The target is B9 domain-containing protein 2, a component of the transition zone at the base of cilia. The site is a face of β-strands bordered by loops and a short helical stretch, and the starting design is a 63-residue minibinder that lays two helices against it. All structures and outcomes here are computed rather than measured, so every effect on binding is a prediction.

Target sequence: MAEVHIIGQIREAKDFPKPHLFCKWHLHIGNNWKVIEGKCEGQTQVAWSQFDNVCRWSFPVDIHLATAGLQGWPKIYIEVYHLDWLGRAHLFGYGLVTVPSSPGNHKLDCYTWRPFGSLKERFTQFFLGGGVHLRYPDWILSPGERYKLSTEAMGVVSFDLSVILRNFTNYGVEYQ

Starting binder: SPEIERYKGRIKELEGMMEGTRREIANPDISDKEREKDRHFLKFLQNLRDLFQDYLRDAEAAQ

This is the structural model for those sequences.
Amino acid sequence: MAEVHIIGQIREAKDFPKPHLFCKWHLHIGNNWKVIEGKCEGQTQVAWSQFDNVCRWSFPVDIHLATAGLQGWPKIYIEVYHLDWLGRAHLFGYGLVTVPSSPGNHKLDCYTWRPFGSLKERFTQFFLGGGVHLRYPDWILSPGERYKLSTEAMGVVSFDLSVILRNFTNYGVEYQ
Amino acid sequence: SPEIERYKGRIKELEGMMEGTRREIANPDISDKEREKDRHFLKFLQNLRDLFQDYLRDAEAAQ
Repeated sequence: MAEVHIIGQIREAKDFPKPHLFCKWHLHIGNNWKVIEGKCEGQTQVAWSQFDNVCRWSFPVDIHLATAGLQGWPKIYIEVYHLDWLGRAHLFGYGLVTVPSSPGNHKLDCYTWRPFGSLKERFTQFFLGGGVHLRYPDWILSPGERYKLSTEAMGVVSFDLSVILRNFTNYGVEYQ
Repeated sequence: SPEIERYKGRIKELEGMMEGTRREIANPDISDKEREKDRHFLKFLQNLRDLFQDYLRDAEAAQ
């Protein structure tokens, strides 16, 4: 079986509209993948933004996977929350990035989005795995203004990930 | 299977949103700032579509 090591950190959140952020994260892998070692989900500590509007977590990621193929390549799903002064958590955005398939060190920027109005339920179902089919007439996007009224761009979560590949030669992957 | 049809429906929904977003990116009347936000949103939608494509392939393989 081929193996992937994903080692690094969920480094920081930048350009969110409020401080006091934490991030929940999950690794999604296909059925032909299995976890040899490491946590595939977690939650960062709450961080304050400093002078540069950056909340720094430096949250460790250390995951060892095995696979029987290239289908279902790992993706990192995140939710960013703001913790208010009353201790209530407010969802500030969803993000999804694919783990790089090339070996080496990678800096990833995960742009986040917050749906509202009629799209909020649909995005929640995508990320919570509820599996409910949504048949809304407004799935047909017109140019411009409509999707802006239903979604809100939020900040960026940055990752530093090192990817180590082993035994991928059976899939035509060569690395040196 | 109800699961397979659900994933197909999600993919179709996402492809519709992607097409609308591509048309907005091509619209000469939006600002450069709005166009850049649309490109990031399109990437987000592409990642979601790819995720549901993976789910669909796994569900079909399990039949």

At the outset, the binder's second helix makes most of the contact. Its Phe41, Phe44, Leu48 and Leu51 cover a largely hydrophobic patch that includes the target's Leu96 and Trp113, while its Asp54 and Asp58 reach the target's Lys75 and Asn31. The first helix leans on the target around Phe126 and Trp139.

The first step pairs E34L with F44Y, and my read is a probable loss in affinity. The binder's Glu34 has no steady partner, whereas its Phe44 nestles among the target's Tyr94, Gly95, Trp113, Phe123 and Phe127. The variant cannot be placed reliably on the target. A hydroxyl may be hard to accommodate in such greasy surroundings, but neither swap is tested alone. The starting design remains the running best.

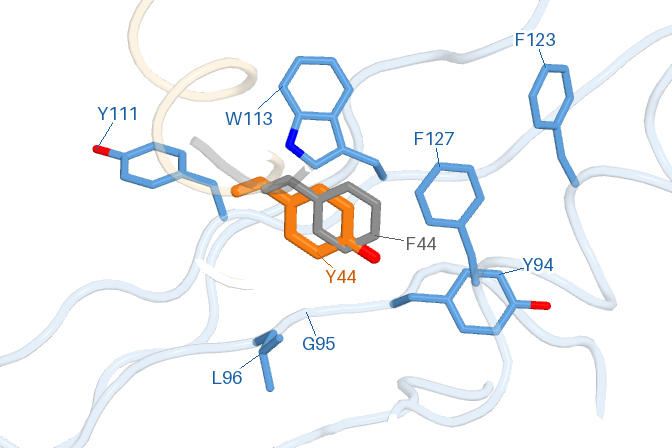
F44Y near the target's Tyr94, Trp113, Phe123 and Phe127, with the old side chain in gray, the new one in orange and target residues in blue. In every panel, a dashed line is a polar contact in that particular model; some don't hold up in repeat predictions, and the text doesn't count them.

The next step, E13I, leaves predicted binding about where it was. The binder's Glu13 rests on the target's Trp139, and isoleucine finds the target's Phe126 instead. The pose moves, and the binder's Leu14 and Phe52 lose their hold on that same ring. This looks like a trade of hydrophobic contacts, and the swap is not kept.

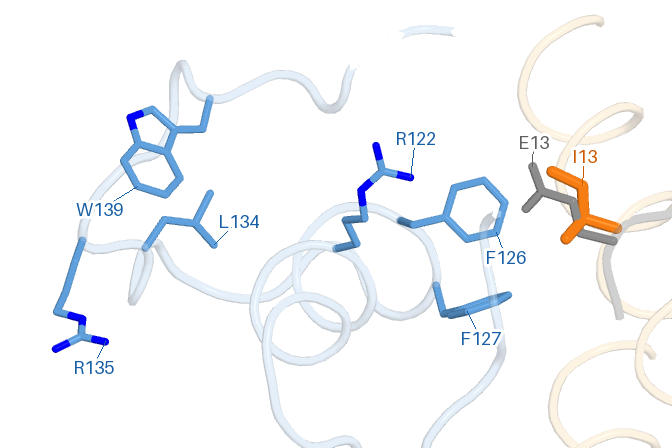
E13I with the target's Phe126 and Trp139.

The G16V variant's affinity probably stays level with the running best. The binder's Gly16 has no lasting contact, and valine adds one with the target's Tyr136. That extra touch apparently counts for little, so glycine stays.

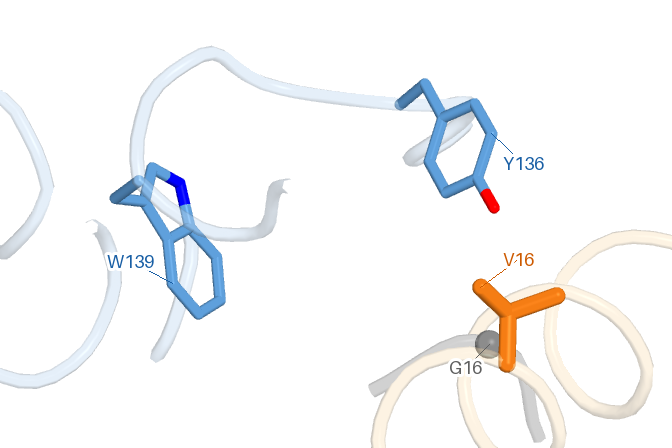
G16V beside the target's Tyr136 and Trp139.

With E5R and L51T together, predicted binding goes down sharply. The binder's Glu5 is not steadily engaged, but its Leu51 lies against the target's His28 and Lys75, and the variant has no dependable bound model. Threonine is shorter, more polar and less suited to a helix than leucine, which makes it the likelier culprit, although the charge reversal could contribute. Both swaps are dropped.

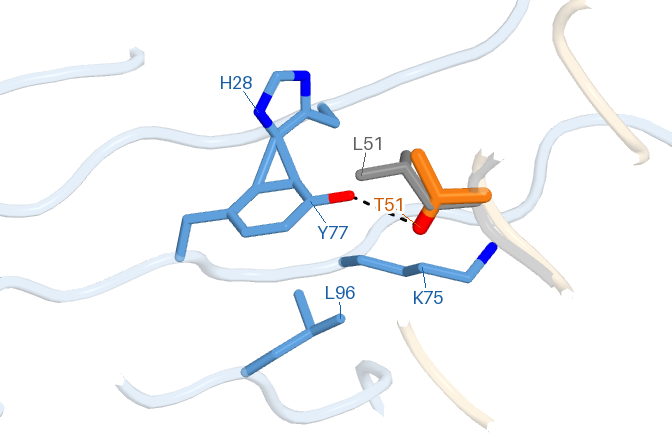
L51T among the target's His28, Lys75, Tyr77 and Leu96.

Should R10I be made, recognition of the target is expected to deteriorate. The binder's Arg10 stretches along the target's Phe126 and Leu134, and with isoleucine no convincing pose emerges. A long, flexible chain can lie on hydrophobic neighbors while keeping its charged tip in water, which a short branched one cannot imitate. That may explain the loss, and arginine stays.

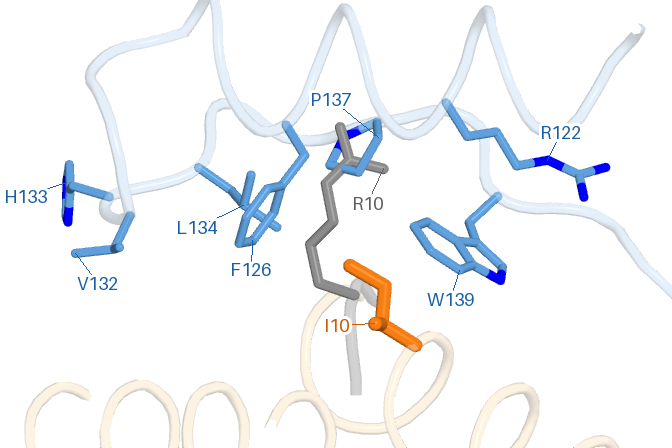
R10I near the target's Phe126, Leu134 and Trp139.

My read on R57W is a probable gain in affinity. The binder's Arg57 only grazes the target's Gln71, whereas tryptophan settles against it, plausibly because a broad ring offers a good surface for a glutamine side chain.

The pose also shifts. The binder's Asn47 gains a hydrogen bond to the target's Thr98, and its Met17 and Phe52 reach the target's Tyr147 and Pro137, respectively. Meanwhile the binder's Arg10 and Leu14 leave the target's Phe126, and its Glu13 leaves the target's Trp139. The benefit may come partly from this reseating. R57W becomes the running best.

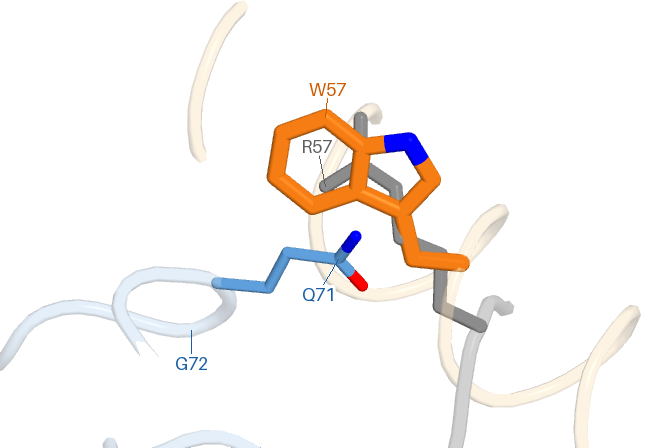
R57W next to the target's Gln71 and Gly72.

In the L48E mutant, predicted binding is greatly diminished. The binder's Leu48 now sits on the target's Leu96 and Ile140, and glutamate leaves the complex without a credible arrangement. Burying a carboxylate between aliphatic side chains would strip away its water and offer nothing in return, a likely reason for so large a loss. Leucine is retained.

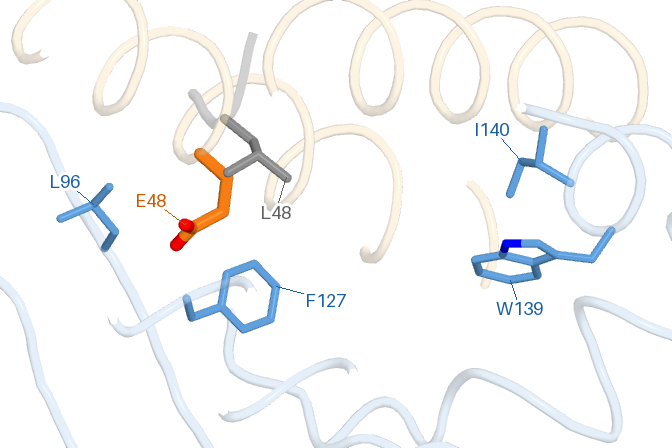
L48E with the target's Leu96 and Ile140.

The Y55L variant's affinity probably rises above the running best. The binder's Tyr55 touches the target's His28 and Leu134 and hydrogen-bonds to the backbone of the target's Val132, while leucine merely brushes His28. The local contacts therefore do not explain the gain.

The smaller side chain may let the helix settle differently. In the new pose, the binder's Phe44 and Leu48 meet the target's Phe123 and Phe126, respectively, and its Glu34 forms a salt bridge with the target's Lys148, although its Phe52 lets go of the target's Pro137. Y55L is carried forward.

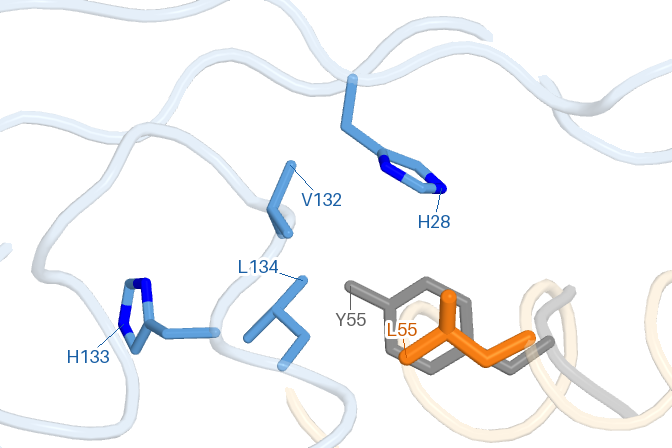
Y55L near the target's His28, Val132 and Leu134.

When R10K and K37R are combined, predicted binding goes up. The binder's Arg10 by now only skims the target's Trp139, and lysine there has no steady partner. The binder's Lys37 hardly reaches the target's Trp113, but arginine lies against it. The binder's His40 joins in on that ring, while the bridge from its Glu34 to the target's Lys148 disappears.

A flat, positively charged guanidinium group suits a tryptophan face, so K37R is the more obvious explanation, though this step cannot separate the swaps. Both enter the running best.

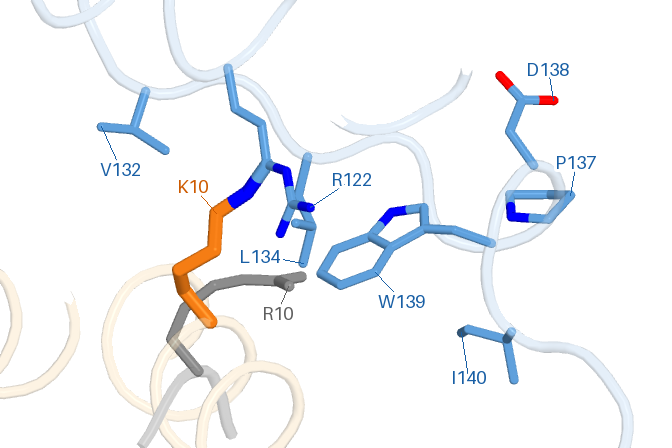
R10K with the target's Pro137, Asp138 and Trp139.

Should G16L be made, recognition of the target is predicted to continue essentially unaltered. The binder's Gly16 has a faint contact with the target's Tyr147, and leucine has an equally faint one with the target's Pro143. Together with the valine result, this suggests that the position is too peripheral for added bulk to help. Glycine stays again.

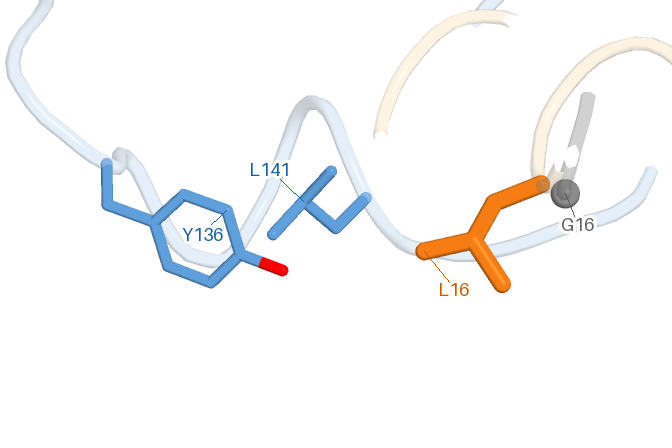
G16L near the target's Tyr136 and Leu141.

On K10R with L48F, my read is probably no real difference in affinity. Neither lysine nor arginine at binder position 10 holds a steady contact. The binder's Leu48 lies on the target's Leu96 and Phe123, and phenylalanine keeps Leu96 while reaching the target's Tyr77 and Tyr94.

The pose adjusts, so the binder's Phe44 exchanges the target's Leu96 for Tyr94, its His40 loses the target's Trp113, and its Phe41 loses the target's Thr151. A larger hydrophobe seems to fit, with its gains offset nearby. The pair is not adopted.

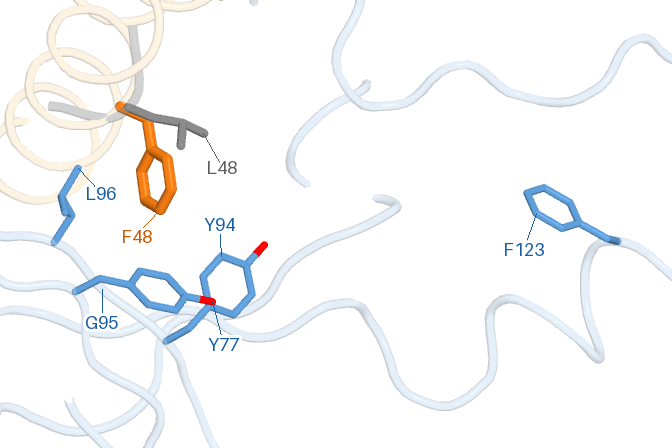
L48F among the target's Tyr77, Tyr94, Leu96 and Phe123.

In the K10W mutant, modeled binding is diminished. Tryptophan contacts the target's Arg122, where the binder's Lys10 has no firm partner. However, the pose moves, and although the binder's Asp58 picks up the target's Gly30, its His40 loses a hydrogen bond to the target's Tyr111. Both hydrophobic replacements at position 10 fare poorly, which suggests that a flexible, positive side chain suits it better. Lysine remains.

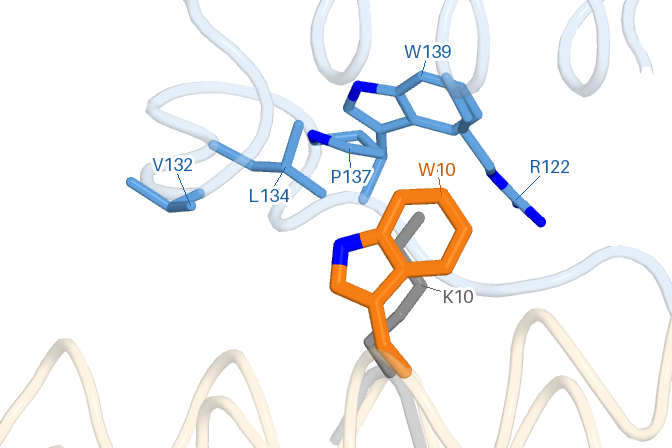
K10W with the target's Arg122, Leu134 and Trp139.

The D58L variant's affinity probably sinks far below the running best. The binder's Asp58 rests against the target's Asn31 and hydrogen-bonds to its backbone, and with leucine no trustworthy pose is found. A leucine side chain cannot make that bond, so the swap likely removes a polar anchor at the end of the helix. It is discarded.

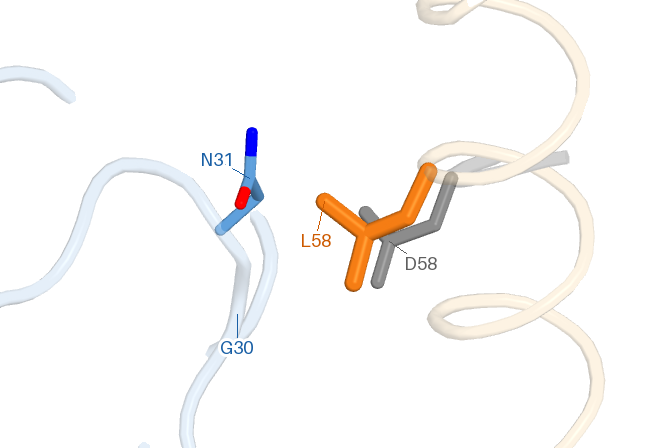
D58L beside the target's Gly30 and Asn31.

With N47Q, predicted binding goes down. The binder's Asn47 hydrogen-bonds to the target's Thr98 and to the backbone of the target's Leu96, while also lying against that leucine. Glutamine keeps the nonpolar contact but loses the hydrogen bonds. The amide is the same, so the extra methylene probably carries it out of register with its partners. Asparagine stays.

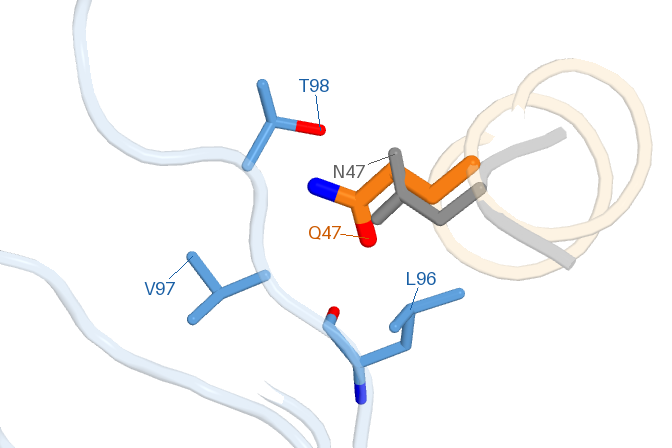
N47Q along the target's Leu96, Val97 and Thr98.

Should L48P be made, recognition of the target is expected to deteriorate severely. The binder's Leu48 covers the target's Leu96 and Phe123, and the proline variant has no reliable placement. Proline offers less hydrophobic reach and lacks the backbone NH needed in mid-helix, so it may damage both the contact and the helix that presents it. The running best is unchanged.

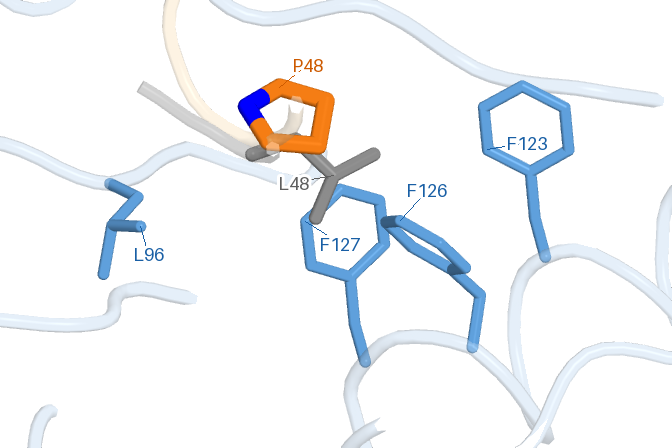
L48P near the target's Leu96 and Phe123.

My read on E13A with L14A is a probable gain in affinity. The binder's Glu13 forms a salt bridge with the target's Arg122 and touches the target's Tyr136, while its Leu14 has no steady partner. After the swaps, Ala13 sits against the target's Leu141 and Ala14 just reaches it. The binder's Asp58 also gains the target's Gly30.

Small, helix-favoring side chains may let the first helix approach Leu141 closely enough to outweigh the lost bridge. Neither swap can be credited alone, and both are kept.

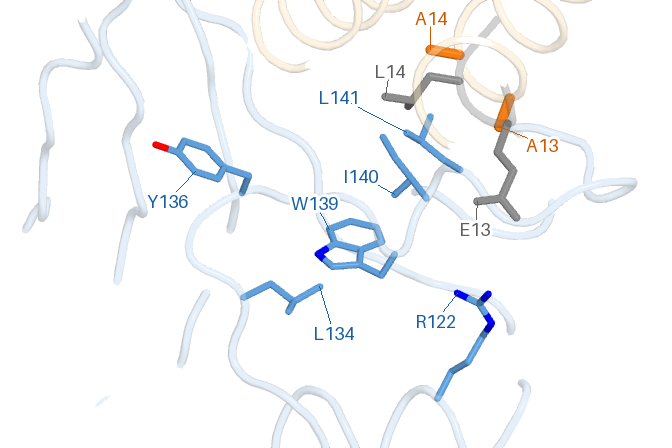
E13A and L14A with the target's Arg122, Tyr136 and Leu141.

In the H40F mutant, predicted binding is greatly diminished. The binder's His40 hydrogen-bonds to the target's Tyr111 and lies against both Tyr111 and Trp113. Phenylalanine retains only the nonpolar contact with Tyr111. Aromatic character alone seems insufficient here, probably because the histidine's ring nitrogen makes the bond that positions it. The swap is not kept.

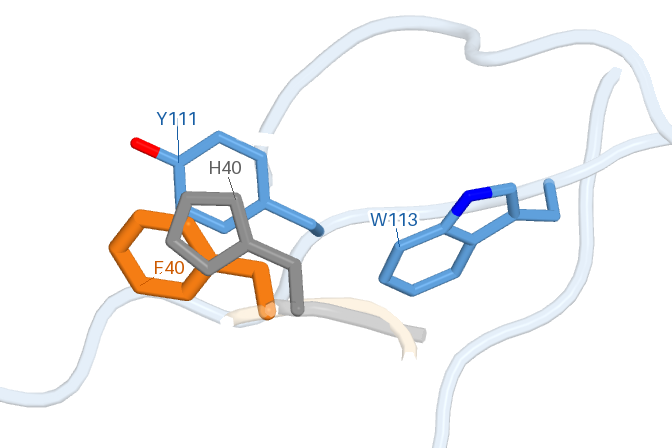
H40F against the target's Tyr111 and Trp113.

The best design overall carries R10K, E13A, L14A, K37R, Y55L and R57W. It is predicted to bind far better than the starting design, and its interface is modeled with confidence.

Final binder: SPEIERYKGKIKAAEGMMEGTRREIANPDISDKERERDRHFLKFLQNLRDLFQDLLWDAEAAQ

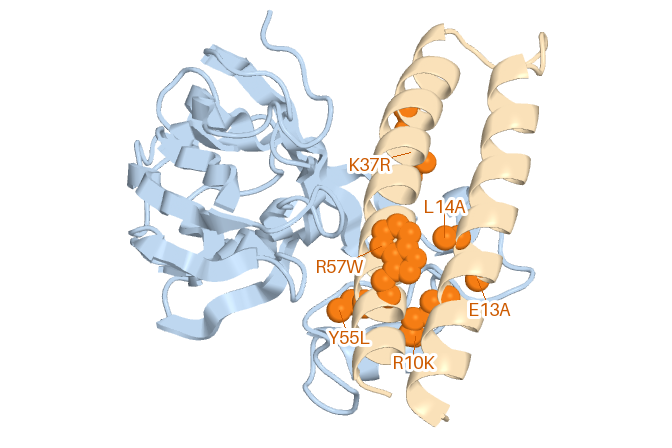
The whole final complex, with the target in pale blue, the binder in pale orange and the side chains that differ from the start as orange spheres.

For this target, the predictions favor a continuous hydrophobic stripe on the binder's second helix. In the final model, Phe41, Phe44, Leu48, Leu51 and Phe52 together cover the target's Leu96, Trp113, Tyr136, Pro137, Ile140 and Tyr147. Binder position 48 appears to need a sizable hydrophobe, with glutamate and proline strongly disfavored. More polar residues at binder positions 44 and 51 also look risky, though that evidence comes from paired swaps.

Around the stripe, the predictions favor precisely fitted polar groups on the binder: His40 for the target's Tyr111, Asn47 for its Leu96 backbone and Thr98, and Asp58 for its Asn31 backbone. Avoid lengthening Asn47 or making the other two hydrophobic. The binder's Asp54 also pairs with the target's Lys75, but is untested. On the same helix, the favored choices are tryptophan at 57 against the target's Gln71, leucine at 55 and, less certainly, arginine at 37 against the target's Trp113.

On the binder's first helix, the predictions favor alanines at 13 and 14 facing the target's Leu141, and a long, positive side chain at 10, where lysine ends up bridging to the target's Asp138. Hydrophobic replacements are best avoided at 10, and added bulk at 16 brings no predicted benefit.